# Designing a minibinder against a Riemerella DUF4469 domain-containing protein

Target sequence: MSVFSITDKATGKADGTLTKGKNAEIKGTYIKIDGDNPKNGIVFKNLDNQNEVKLAKDSIVINEPSRVLILVPSDLEAGNYELSITTQSSKGSILLKEPRTETLNTPITIV

Starting binder: LSRKELRKLLKEAEQKIMVFLAKVENGQTEGLKSDYKEIVDIQRIIAKGLGKKVEKDVAKYFKRAEKNIKSGNYDDTADNILDILGVLQFSLEN

A model of the two together, with the target as the first chain:
Amino acid sequence: MSVFSITDKATGKADGTLTKGKNAEIKGTYIKIDGDNPKNGIVFKNLDNQNEVKLAKDSIVINEPSRVLILVPSDLEAGNYELSITTQSSKGSILLKEPRTETLNTPITIV
Amino acid sequence: LSRKELRKLLKEAEQKIMVFLAKVENGQTEGLKSDYKEIVDIQRIIAKGLGKKVEKDVAKYFKRAEKNIKSGNYDDTADNILDILGVLQFSLEN
Repeated sequence: MSVFSITDKATGKADGTLTKGKNAEIKGTYIKIDGDNPKNGIVFKNLDNQNEVKLAKDSIVINEPSRVLILVPSDLEAGNYELSITTQSSKGSILLKEPRTETLNTPITIV
Repeated sequence: LSRKELRKLLKEAEQKIMVFLAKVENGQTEGLKSDYKEIVDIQRIIAKGLGKKVEKDVAKYFKRAEKNIKSGNYDDTADNILDILGVLQFSLEN
């Protein structure tokens, strides 16, 4: 499982700048959000206050092994974040017993 | 090739895939087919080193990638080479 890039679909930028209320596209390996573990999901961690916002399930618009399209919450506080993905995705339809978490190396700026 | 050598090749493929993704995202098509060939050549070596089951598991993704790169569908090509990478990563982790 690897998280390679994120692209703001409103601007086309892949530098980690994301626009509130607009779509962002994540590419990687085995990044499909899958399984029943409550830890599964996408988390924005605010780097100034350490608050975490877990993305709502219905804000995951496309959910594929190599591509995930999200709606960035319109009420997400502007600032600097760390994005992480937790999932039980594995080879084919096989689910991991324990979820894995990978963090995108690109710093996130919410505007 | 040893598993250590296959993991080294996997890291090389990952780096080249990051360059490929960056070019596709920026609309840069110059040299993209050559970059693609370098990536899949490495991935075929890794798959062969991991055995016939792995080669079978990735065969459909190689076929899709070839169709997409020839058609200029670079975003879909990126997804196919990432699908291959995922299978190779899983096999080398376990």

All structures and binding effects described here are computed predictions, and none has been measured.

## Candidate 1

Q: Binder E14 grazes target F4, while binder D75 forms a salt bridge with target K27 near the like-charged target E25. What follows from swapping E to L at position 14 and D to E at position 75?

A: Predicted affinity falls sharply, so the starting design remains the reference, the best so far. No reliable pose emerges to explain why.

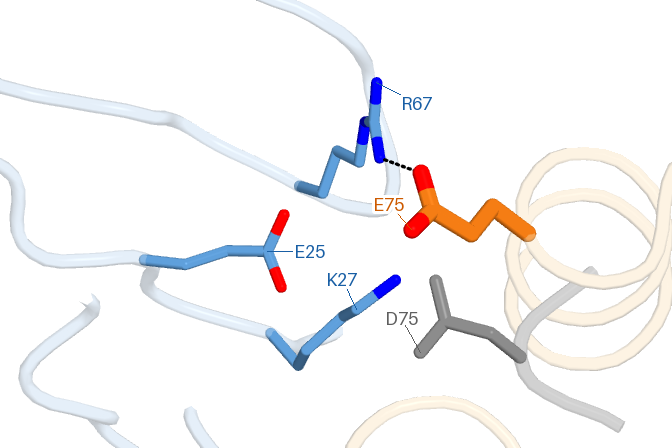
D to E at position 75 beside target E25, K27 and R67, with the old side chain gray, the new orange and target residues blue. Throughout, dashed lines are the polar contacts of just the one model drawn; the discussion ignores those that don't recur across predictions.

## Candidate 2

Q: Binder E25 hydrogen-bonds to target S5 and T7, K53 lies near target K91, L85 contacts target F4 and T29, and Q89 hydrogen-bonds to target S2 and T29. What about E to D at position 25, K to H at 53, L to T at 85 and Q to S at 89?

A: Predicted affinity falls, and the reference stays. The binder's placement is uncertain, but shorter side chains may fail to reach their partners.

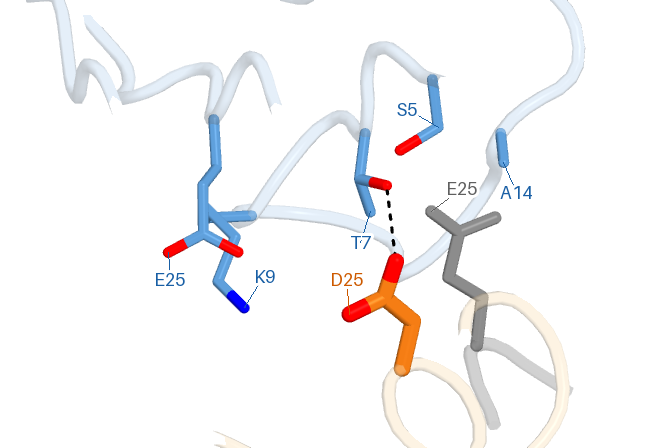
E to D at position 25, with target S5, T7 and E25.

## Candidate 3

Q: On binder helix 4, D79 pairs with target K27 and R67, and L82 rests against target F4, K27 and S66. How do D to R at position 79 and L to Y at position 82 fare?

A: Predicted affinity falls steeply, and neither swap is kept. With no dependable pose, charge repulsion and crowding by tyrosine are only possible causes.

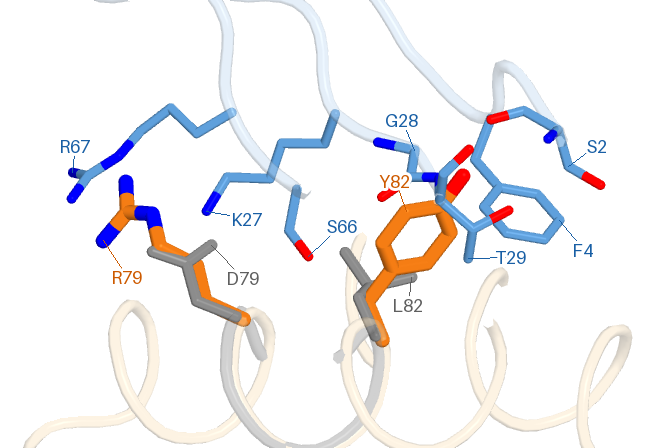
D to R at position 79 and L to Y at 82, overlaid on the reference pose with target F4, K27 and R67.

## Candidate 4

Q: Binder D79 makes salt bridges with target K27 and R67. What does D to V at position 79 do alone?

A: Predicted affinity rises sharply, making this the reference. V79 packs against both residues, while binder D76 picks up a salt bridge to target R67 and I17 meets target F4, though a few other contacts lapse. Lysine and arginine have long hydrocarbon stems, which probably suit a nonpolar neighbor.

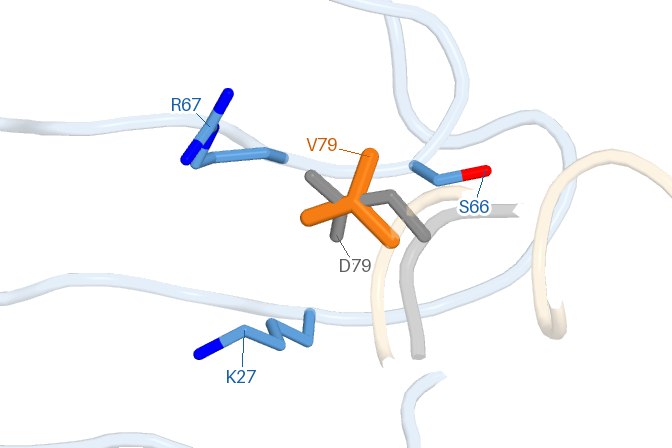
D to V at position 79, with target K27, S66 and R67.

## Candidate 5

Q: Binder V79 lies against target K27 and R67, and G86 makes a backbone hydrogen bond to target Y30. What happens with V to E at position 79 and G to I at position 86?

A: There is a large fall in predicted affinity, and the reference holds. No trustworthy pose results, though putting an acid back at 79 may undo valine's benefit.

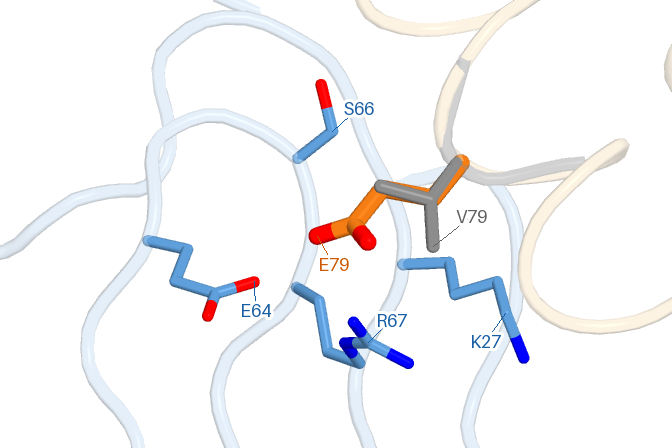
V to E at position 79, overlaid on the reference pose with target K27, E64 and R67.

## Candidate 6

Q: M18, on binder helix 1, contacts target F4, and V87, on helix 4, brushes target Y30. What comes of M to A at position 18 and V to E at position 87?

A: Predicted affinity rises, and both swaps enter the reference. A18 only skims target F4, E87 forms a salt bridge with target K91, and binder E25 gains bonds to target T7 and K27. Less bulk may let helix 1 settle, or the charge pairing may help.

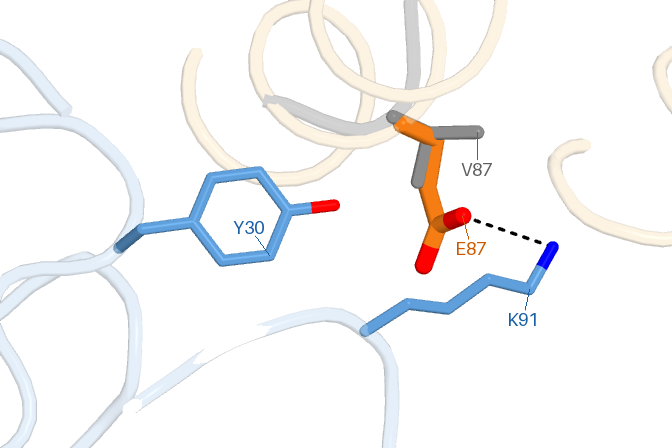
V to E at position 87, with target Y30 and K91.

## Candidate 7

Q: Binder E25 engages target T7, A14 and K27, D57 pairs with target K91, L85 covers target F4 and T29, and F90 contacts target Y30 and K91. What about E to M at position 25, D to V at 57, L to V at 85 and F to A at 90?

A: Predicted affinity falls heavily, leaving the reference unchanged. The binder cannot be placed reliably, perhaps because charge pairs and nonpolar bulk are removed together.

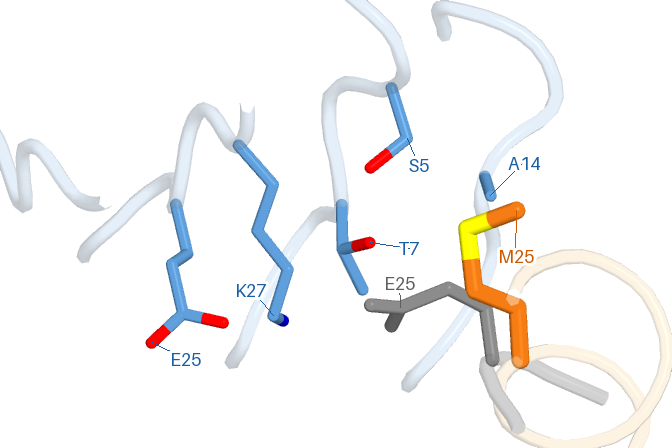
E to M at position 25, with target T7, A14 and K27.

## Candidate 8

Q: K53, on binder helix 3, sits near the likewise positive target K91, and V79 leans on target R67. How do K to E at position 53 and V to T at position 79 fare?

A: Predicted affinity falls, so both are dropped. E53 finds no lasting partner, and T79 only grazes target K27, S66 and R67. Threonine resembles valine in shape, so its polarity may be the cost.

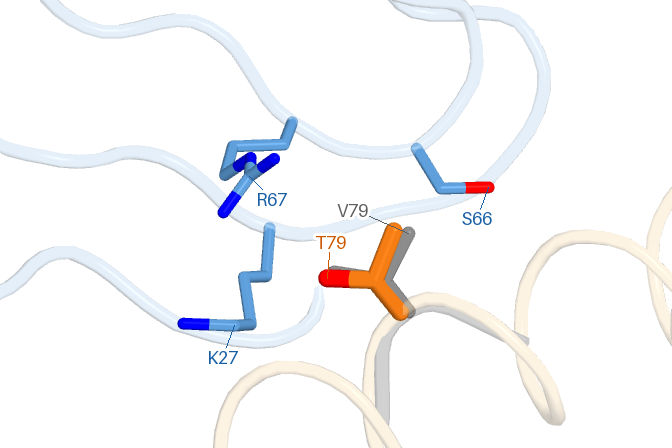
V to T at position 79, with target K27, S66 and R67.

## Candidate 9

Q: Binder D83 hydrogen-bonds to target S66, and E87 pairs with target K91. What follows from D to M at position 83 and E to A at position 87?

A: The reference stays, as predicted affinity falls sharply. M83 contacts target P65, and A87 hardly reaches target Y30. The new packing probably cannot replace the lost polar bonds.

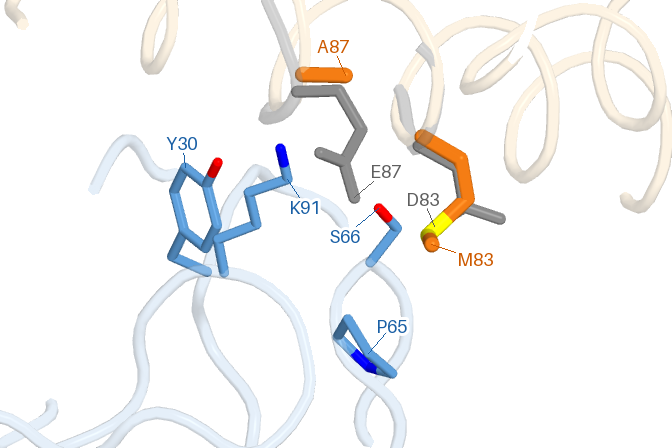
D to M at position 83 and E to A at 87, with target Y30, P65, S66 and K91.

## Candidate 10

Q: Binder E87 bridges to target K91, while F90 rests on target Y30 and K91. What about E to V at position 87 and F to H at position 90?

A: Predicted affinity holds about steady, and the reference is retained. H90 keeps both ring contacts, while V87 only brushes those residues. The salt bridge therefore seems dispensable, unless histidine offsets its loss.

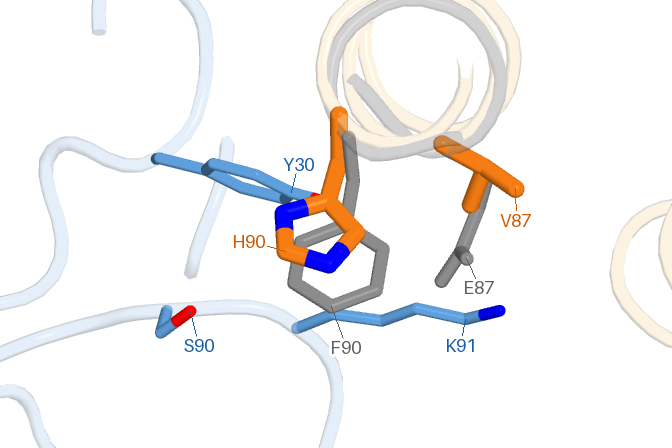
E to V at position 87 and F to H at 90, with target Y30, S90 and K91.

## Candidate 11

Q: Binder D76 pairs with target R67, and G86 bonds through its backbone to target Y30. What happens with D to T at position 76 and G to Q at position 86?

A: Predicted affinity falls steeply, and neither swap survives. Q86 adds packing on target T29, Y30 and P65 and new hydrogen bonds, but T76 loses target R67 and binder Q89 loses target T29. The missing salt bridge, or the cost of burying a polar amide, may outweigh the additions.

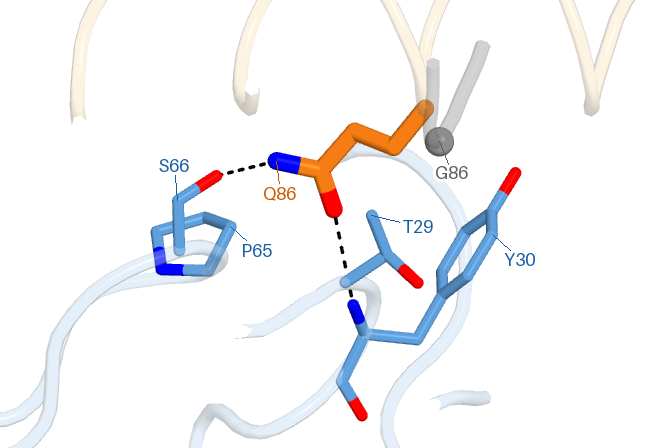
G to Q at position 86, with target T29, Y30, P65 and S66.

## Candidate 12

Q: V19, on binder helix 1, has no stable target contact, and G86 offers target Y30 only its backbone. What comes of V to A at position 19 and G to I at position 86?

A: Predicted affinity rises, giving a new reference. I86 keeps the backbone bond and nestles against target T29, Y30 and P65, while A19 stays off the target. Nonpolar filling is the likely reason, although the swap is not isolated. This also points to E79 as the problem in candidate 5.

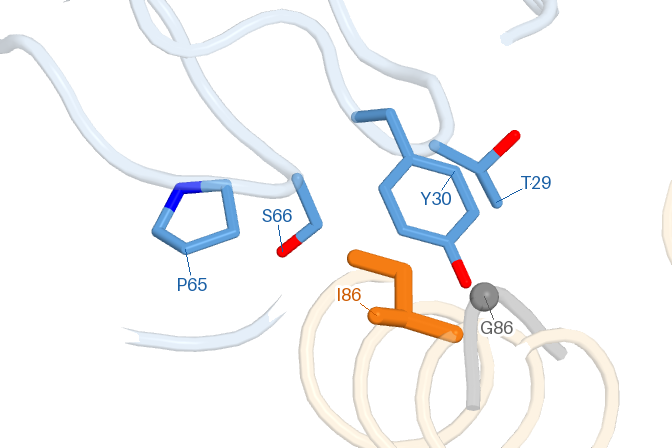
G to I at position 86, with target T29, Y30, P65 and S66.

## Candidate 13

Q: Binder L21 contacts target F4 and K27, S71 has no steady partner, A78 meets target K27, and F90 engages target Y30, K91 and I94. What about L to I at position 21, S to A at 71, A to S at 78 and F to Y at 90?

A: Predicted affinity rises, and all four join the reference. I21 keeps target F4, S78 keeps target K27, Y90 keeps target Y30 and K91, and A71 stays clear. Binder D83 regains a backbone bond to target S66, but the contacts do not clearly explain the gain.

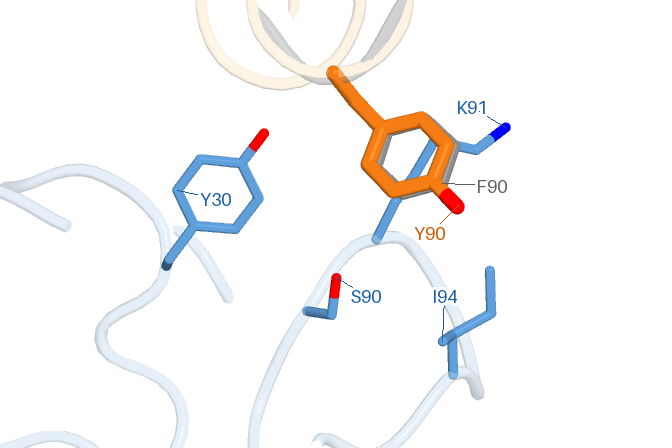
F to Y at position 90, with target Y30, K91 and I94.

## Candidate 14

Q: Binder S78 touches target K27, and L85 lies on target F4 and T29. How do S to L at position 78 and L to K at position 85 fare?

A: Predicted affinity falls far below that of the reference, which stays. No credible pose emerges. Leucine may crowd target K27, and lysine would bring charge onto a nonpolar patch.

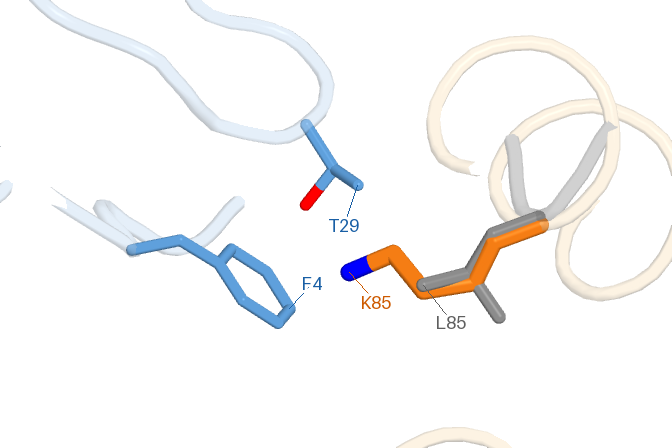
L to K at position 85, overlaid on the reference pose with target F4 and T29.

## Candidate 15

Q: Binder E25 bonds to target T7 and K27, S78 meets target K27, L82 spans target F4, K27, G28 and S66, and Y90 engages target Y30 and K91. What follows from E to N at position 25, S to L at 78, L to I at 82 and Y to F at 90?

A: Predicted affinity falls sharply, and none is kept. The pose is unresolved, but both candidates carrying L78 fare badly, suggesting limited room there.

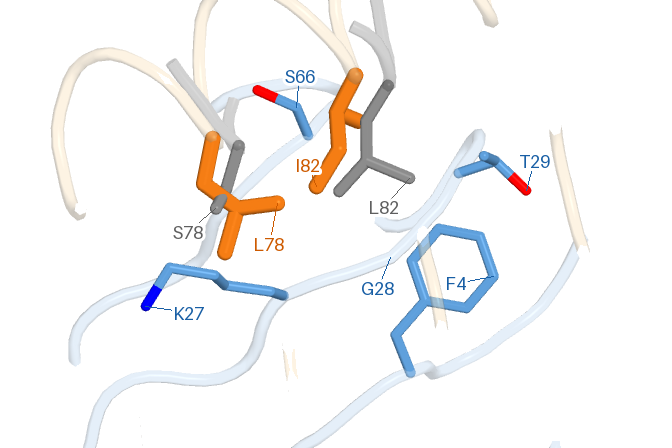
S to L at position 78 and L to I at 82, with target F4, K27, G28 and S66.

## Candidate 16

Q: Binder A18 rests on target F4, and E87 pairs with target K91. What happens with A to V at position 18 and E to M at position 87?

A: A large fall in predicted affinity leaves the reference in place. V18 still contacts target F4, but M87 has no steady partner, binder I17 loses target F4, and D76 loses target R67. Branched valine may shift helix 1, though the swap at 87 could contribute.

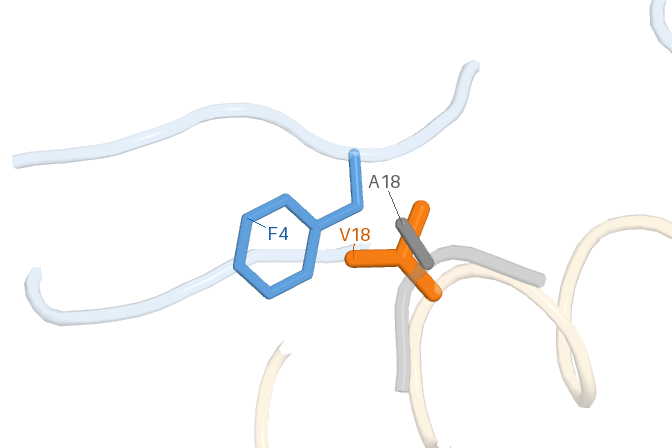
A to V at position 18, with target F4.

## What this target wants

Candidate 13 is the best overall, with predicted affinity far above the start. It carries the swaps from candidates 4, 6, 12 and 13.

Final binder: LSRKELRKLLKEAEQKIAAFIAKVENGQTEGLKSDYKEIVDIQRIIAKGLGKKVEKDVAKYFKRAEKNIKAGNYDDTSVNILDILIELQYSLEN

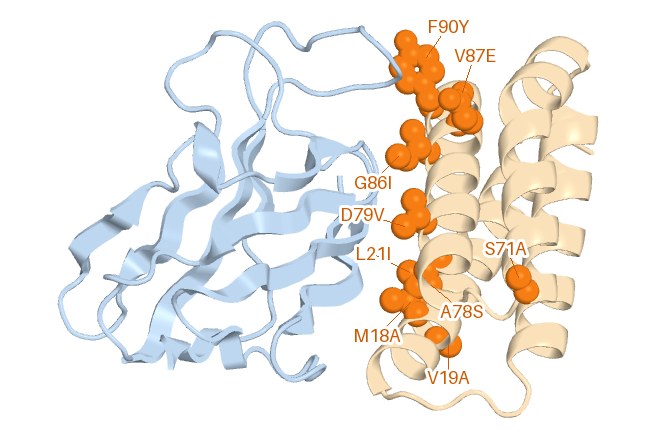
The final complex, with the target pale blue, the binder pale orange and side chains that differ from the start as orange spheres.

The predictions favor nonpolar cover for target F4 from binder I17, A18, I21, L82 and L85. Along helix 4, they favor valine at 79 against target R67, the only swap tested alone, and isoleucine at 86 against target T29, Y30 and P65. A ring at 90 suits target K91.

Around this core, the favored design places acids: binder E25 and D75 by target K27, D76 by target R67, D83 by target S66 and, perhaps less critically, E87 by target K91.

The predictions argue against charged or polar residues at 79, bulk at 78, smaller or charged residues at 85, and stripping away the surrounding acids. Most of these warnings rest on combined swaps, so they remain inferences.